# Mutating a minibinder against a GrpB family protein

The target is a GrpB family protein.

Target sequence: MTREVRVVPYDNNWPNLFQQEVTRISNVLWREIVSVHHIGSTSIPGMSAKPIIDILLEVKDISEIDNYNNEMIALGYEPRGELGIPGRRYFSREELKDVRTHHVHTYQTDNIELERHLAFRDYMITHPDDVQVYSELKMVLARRFQWYIDGYISGKHLYMERMEKVAIEWYRSRDSYVNS

Starting binder sequence: MDDEEEEEEFLRAFIRVVRRLLEIVRRDPNPEIRRLRAEAMLEIMRLAIGRNPDSPEFRALLREVAAV

Structure prediction before any mutation:
Amino acid sequence: MTREVRVVPYDNNWPNLFQQEVTRISNVLWREIVSVHHIGSTSIPGMSAKPIIDILLEVKDISEIDNYNNEMIALGYEPRGELGIPGRRYFSREELKDVRTHHVHTYQTDNIELERHLAFRDYMITHPDDVQVYSELKMVLARRFQWYIDGYISGKHLYMERMEKVAIEWYRSRDSYVNS
Amino acid sequence: MDDEEEEEEFLRAFIRVVRRLLEIVRRDPNPEIRRLRAEAMLEIMRLAIGRNPDSPEFRALLREVAAV
Repeated sequence: MTREVRVVPYDNNWPNLFQQEVTRISNVLWREIVSVHHIGSTSIPGMSAKPIIDILLEVKDISEIDNYNNEMIALGYEPRGELGIPGRRYFSREELKDVRTHHVHTYQTDNIELERHLAFRDYMITHPDDVQVYSELKMVLARRFQWYIDGYISGKHLYMERMEKVAIEWYRSRDSYVNS
Repeated sequence: MDDEEEEEEFLRAFIRVVRRLLEIVRRDPNPEIRRLRAEAMLEIMRLAIGRNPDSPEFRALLREVAAV
């Protein structure tokens, strides 16, 4: 029925898990990949998170990614298509039934979604006070909504949308500041 | 721990987190960034309130955030 909301402290092994999975994915998608990034909360040192490795793939031609669905299935992924974000190809992986372990977000070069993901990661990496407070917020929400994942997701999602705007504004002004 | 005690502990923890976020918001020199962050805080406070808590401290904090 409902999944348990489990938020854990940052795990120093998460970067290794990311690298291991990138190797597997790259063996399949090497023709298409322009760049690969660790994103989301597990990419931010000190961030408490659900232990799900989010992977950002920048590719040459998003329409070609559909040709690799069978290979991605062979790696244990479920192809999810755009899943509400036009121009995305989304893949999810579970180790056991209902135990999500990886998300793959795939976008073509120059898609604005690439900036959104990277700006958020980079903002948080350089703002450890925000990381600490947001981690505490997630833990408070996870306890409140332990058996109601939609409540946890809703509470977190609205805050995250606003913080993504903060991160993008910071990211763009960072370039202007550096150039002057 | 009964439900009332659990709700009180949640509210105390939540208020503490929001006050720390407010400190961060007030230090940002960019007024547009302060406004965006304050709006995000208001969204969280509305969701956490699920029940309308009769807490003077929560209401005072909500006014402080809304004033940013």

All structures and binding outcomes here are computed predictions, with nothing measured at the bench.

## I24T/M41F

The I24T/M41F mutant is predicted to fall far short of the reference, meaning the best design so far, here the starting binder. In that design, I24 on the first helix rests against target D129, while M41 on the second makes no consistent contact. Threonine offers less nonpolar surface, and a bulky phenylalanine could disturb the binder's own packing. The mutant has no reliable pose, so neither idea can be checked.

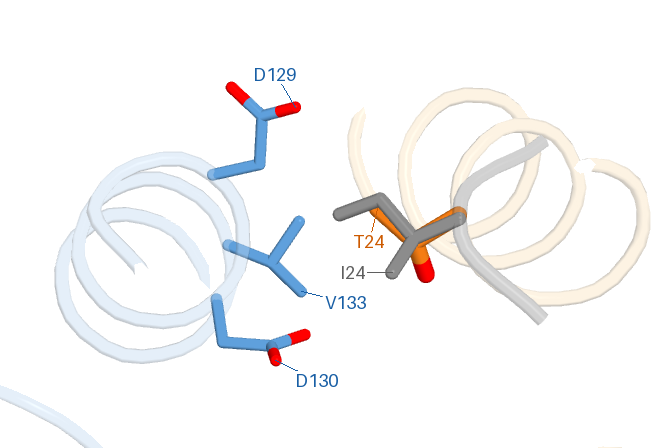
Binder I24T near target D129, D130 and V133, with the old side chain gray, the new one orange and target residues blue. In every panel, a dashed line is a polar contact in that particular model; some don't hold up in repeat predictions, and the text doesn't count them.

## E7Y/I44Y

Predicted affinity drops after E7Y/I44Y. In the reference, binder E7 forms a salt bridge with target R144, and binder I44 lies against target L137 and Y159. Tyrosine may be too large for the hydrophobic spot at 44, but the mutant's placement is too uncertain to show this. The starting binder remains the reference.

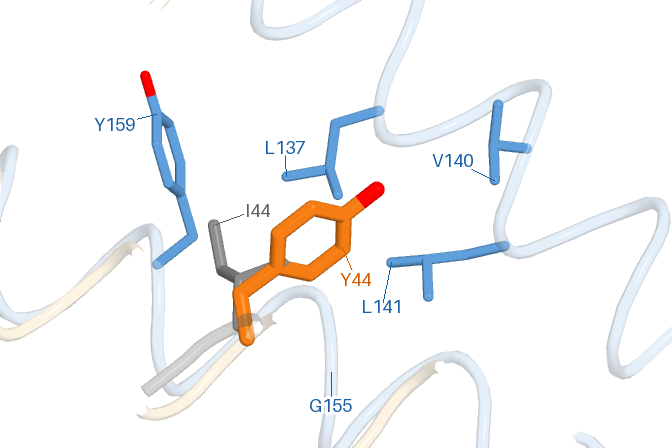
Binder I44Y with target L137, V140, L141, G155 and Y159.

## L21M

With L21M, the complex is expected to form much more readily. Leucine at this first-helix position touches target V133 and Y159, and methionine keeps both while also reaching target L137. Its longer, unbranched side chain plausibly fits this hydrophobic patch better. Nearby, binder I24 takes over from R20 against target V133, and binder E43 meets target L158. L21M becomes the reference.

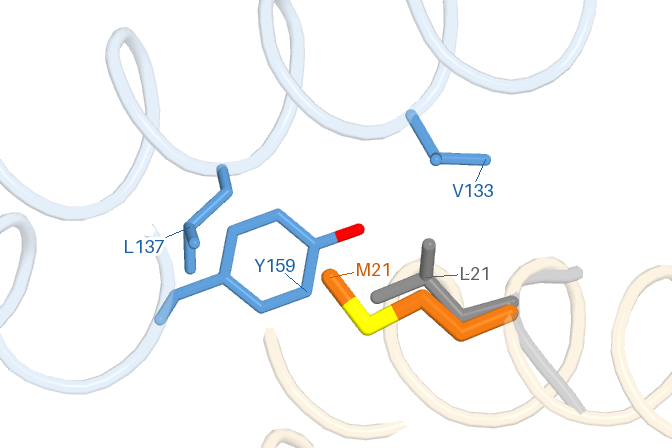
Binder L21M with target V133, L137 and Y159.

## F14M/R20K

The F14M/R20K mutant is a far stronger predicted binder than the reference. Binder F14 only grazes target L137 and V140, whereas M14 settles against both, perhaps because a flexible chain follows the surface better than a rigid ring. Binder K20 keeps arginine's salt bridge to target E136.

Binder A13 and L47 gain contact with target V140 and L158, respectively, while some packing disappears, including that of binder M21 on target L137. The credit cannot be divided between the mutations, and both are carried forward.

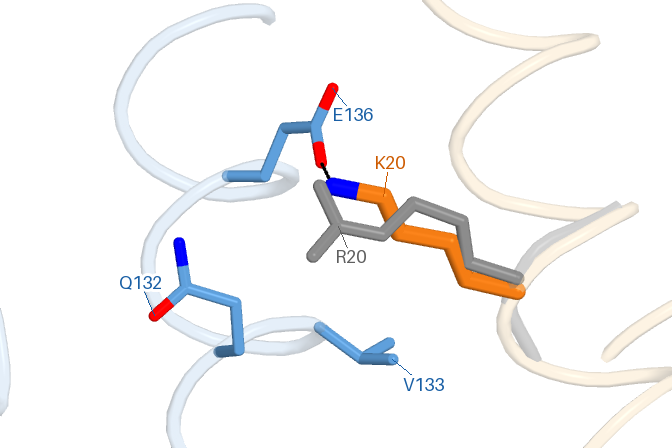
Binder R20K with target Q132, V133 and E136.

## I33K/L36Y

Compared with the reference, I33K/L36Y shows a large loss of predicted affinity. Both positions lie early in the binder's second helix. Binder I33 packs against target V166 and E169, and lysine exchanges this for a salt bridge to E169. Binder Y36 keeps leucine's contacts with target R162 and K165 but loses V166.

Binder R37 picks up target V166 but gives up its hydrogen bond to target Y123. The new charge pair apparently does not repay these losses, and the reference stays.

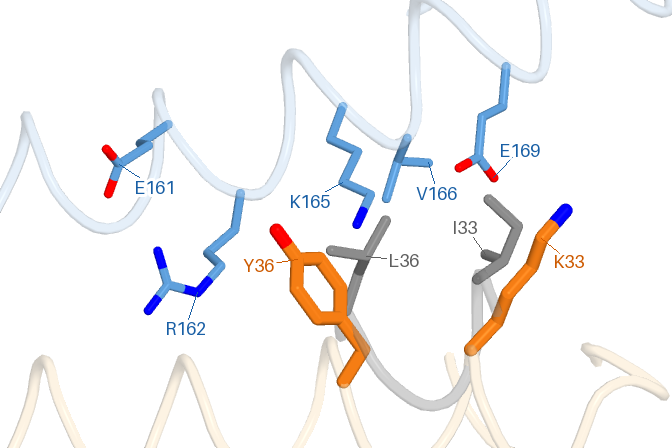
Binder I33K/L36Y with target R162, K165, V166 and E169.

## E7R/E43A

The modelled binding of E7R/E43A outperforms the reference. Binder E7 loses its salt bridge to target R144, which the new arginine hardly reaches. On the second helix, A43 keeps glutamate's contact with target L158 but not its salt bridge to R162. Binder E39 also stops pairing with target R162, while binder F10 gains target L141.

The contacts do not really explain the improvement, though it suggests these salt bridges were worth little, as exposed ones often are. Both mutations join the reference.

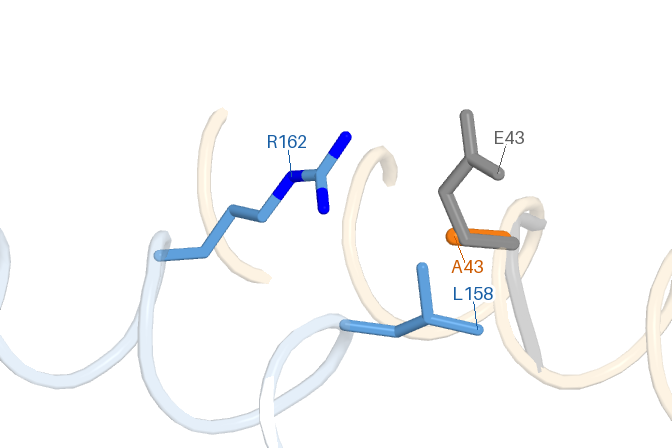
Binder E43A with target L158 and R162.

## V17W

Predicted affinity falls sharply after V17W. Binder V17 sits midway along the first helix, against target E136 and L137. Tryptophan keeps L137, reaches target Y159 and hydrogen bonds to the backbone of target V133, while binder I24 shifts from target D130 to V133. That looks like a good trade on paper, but the large ring may crowd a site suited to a compact side chain. Valine stays.

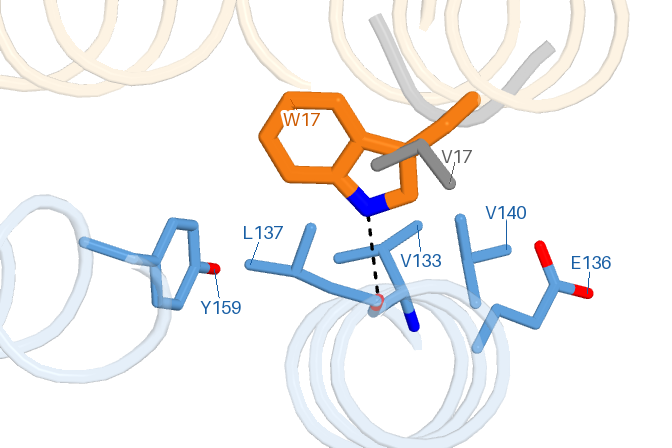
Binder V17W with target V133, E136, L137, V140 and Y159.

## F10E/E39D

If the binder carries F10E/E39D, the complex is expected to form less readily. Binder F10 spans target V140, L141 and R144. Glutamate keeps only R144, now with a salt bridge, and neighboring binder A13 loses target V140 as well. Binder D39 sits closer against target R162 than E39 did, and binder R51 approaches the like-charged target R144. Lost hydrophobic cover is a plausible cause, although the mutations are not tested apart. Neither is kept.

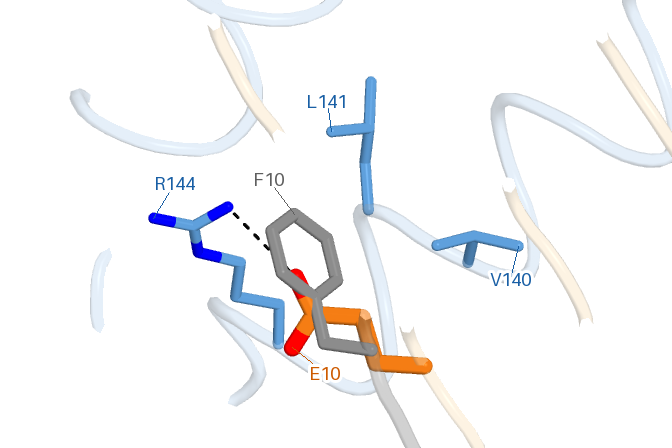
Binder F10E with target V140, L141 and R144.

## I33M/L36Y

The I33M/L36Y mutant is about level with the reference in predicted binding. Binder M33 preserves isoleucine's packing against target V166 and E169 and extends to W170. Binder Y36 touches target K165 and V166 but lets go of R162. Set beside I33K/L36Y, this suggests that position 33 prefers a nonpolar side chain, although the reference has changed in between. The pair is not adopted.

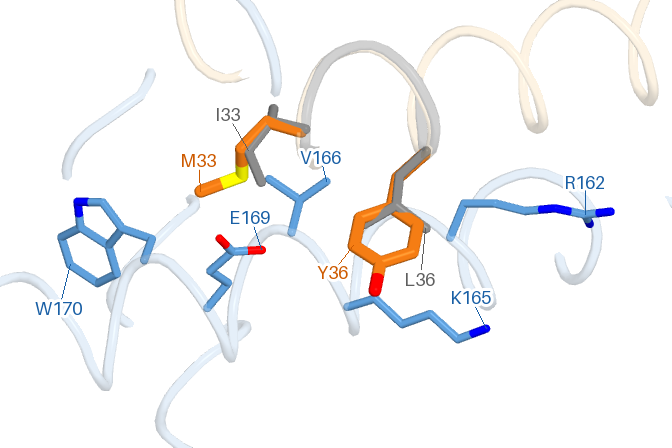
Binder I33M/L36Y with target R162, K165, V166, E169 and W170.

## L36Y

Relative to the reference, L36Y alone shows essentially no change in predicted affinity. The binder's tyrosine again lies against target K165 and V166 without leucine's contact to R162. This position seems to accept either side chain, which points to lysine at 33 as the likelier problem in I33K/L36Y. The reference keeps leucine.

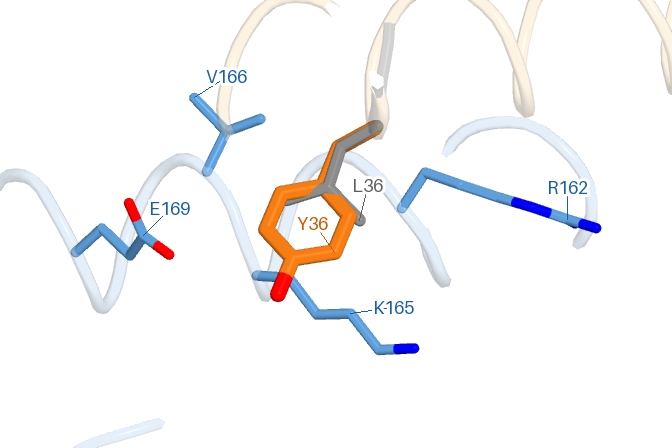
Binder L36Y with target R162, K165, V166 and E169.

## E9T/V17K

Computed binding for E9T/V17K underperforms the reference by a wide margin. Threonine removes the charge that pairs binder E9 with target R143. Lysine at binder position 17 could in principle pair with target E136, but it also puts a charge where valine covers target L137. Burying that charge would be costly, though the mutant yields no dependable pose to support this. Both mutations are dropped.

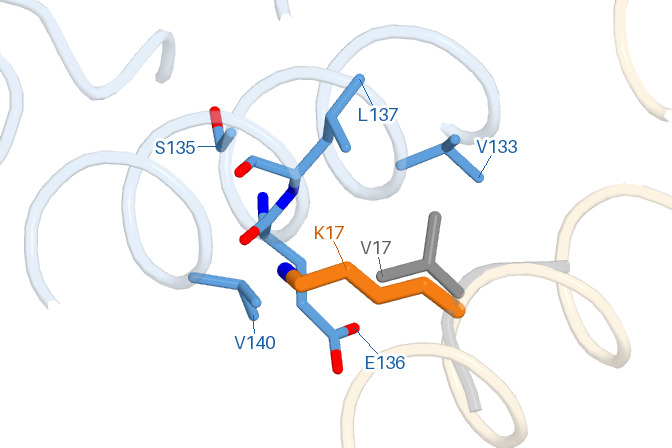
Binder V17K, laid onto the earlier design's pose, with target V133, E136, L137 and V140.

## K20R/M21L

After K20R/M21L, which restores the starting residues at both positions, predicted affinity is reduced. Binder R20 keeps the salt bridge to target E136 but lacks lysine's packing there. Binder L21 touches target V133 and Y159 just as methionine does, and binder R37 loses target M163. These small differences explain little. The result agrees with the earlier gain from L21M alone, but arginine may contribute too. K20 and M21 stay.

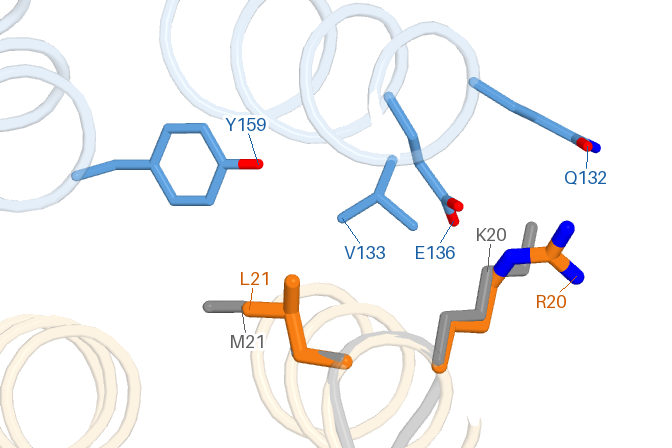
Binder K20R/M21L with target Q132, V133, E136 and Y159.

## I24N

With I24N, the complex is predicted to form less readily. Binder I24, late in the first helix, rests against target D129 and D130. Asparagine replaces that packing with hydrogen bonds to target D130 and the backbone of D129. These may gain little over bonds to water, and asparagine is also a poorer helix former. I24T/M41F likewise put a polar residue here and fared badly. Isoleucine is retained.

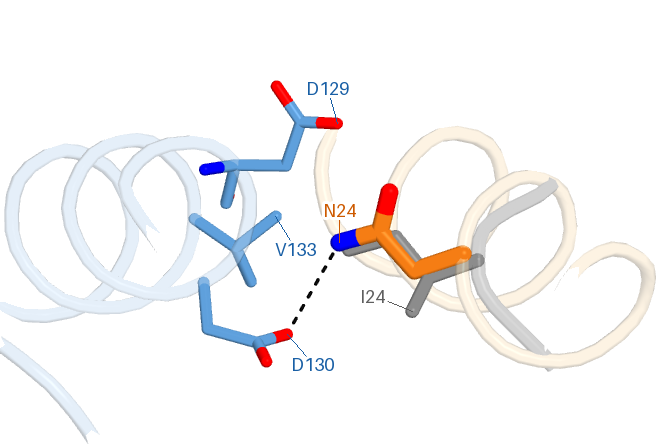
Binder I24N with target D129, D130 and V133.

## E9Y/E39K

The E9Y/E39K mutant is no different from the reference in modelled binding, or very nearly so. Binder Y9 trades the salt bridge to target R143 for packing and a hydrogen bond, while binder E6 takes over the charge pairing. Binder K39, like the glutamate before it, only brushes target R162, which may be why reversing the charge is tolerated. The reference is unchanged.

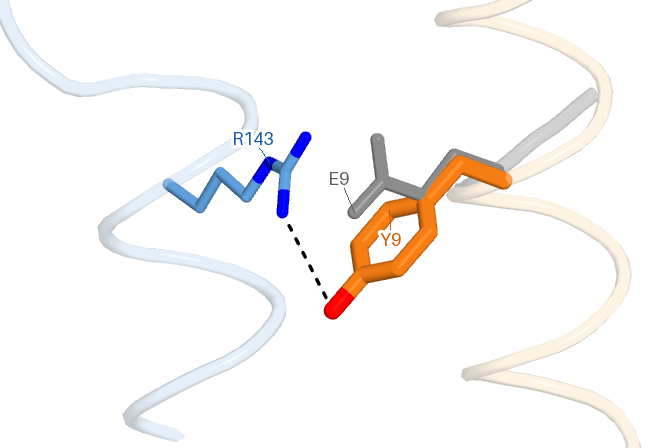
Binder E9Y with target R143.

## E9D

Against the reference, E9D shows no appreciable change in predicted affinity. The shorter aspartate loses binder E9's salt bridge to target R143 and makes no lasting contact in its place. That bridge therefore looks dispensable, making V17K the more probable cause of the loss in E9T/V17K. E9 stays.

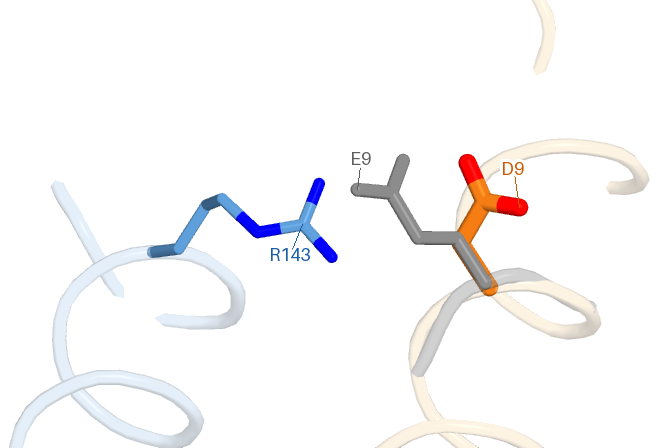
Binder E9D with target R143.

## The best design and what the target wants

The best design carries E7R/F14M/R20K/L21M/E43A. It is predicted to bind far better than the starting binder, with a confidently modelled interface.

Final binder sequence: MDDEEEREEFLRAMIRVVRKMLEIVRRDPNPEIRRLRAEAMLAIMRLAIGRNPDSPEFRALLREVAAV

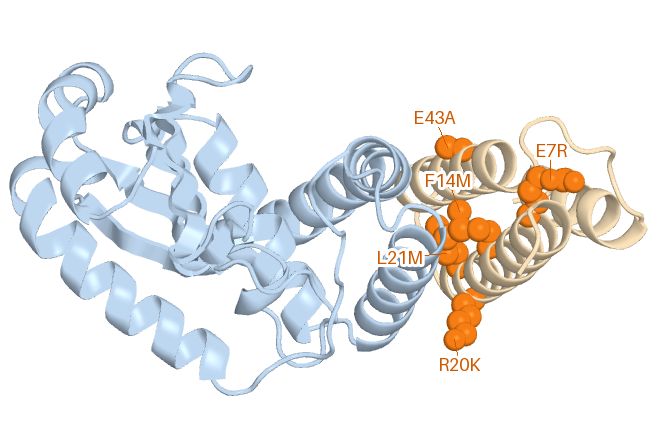
The final complex, with the target pale blue, the binder pale orange and side chains that differ from the start as orange spheres.

The predictions favor two binder helices covering the target's helical surface around V133, L137, V140, L141 and Y159 with well-fitted nonpolar side chains. On the binder's first helix, that means methionine at 21, the clearest single gain, compact valine at 17 and isoleucine at 24. F10 and M14 extend the cover, though they are assessed only in paired mutations. On the second helix, the predictions favor isoleucine or methionine at 33 against target V166, and leucine or tyrosine at 36. Binder I44 meets target Y159, and binder A43 and L47 meet target L158.

Binder K20, R27 and R37 pair with target E136, D129 and D130, respectively, although R27 and R37 are never varied. The salt bridges from binder positions 7, 9, 39 and 43 appear expendable.

The predictions argue against bulk at binder position 17 and, less certainly, against charge there or tyrosine at 44. Above all, avoid trading nonpolar packing for a polar contact at binder positions 10, 24 and 33, since every mutant that does so has weaker predicted binding.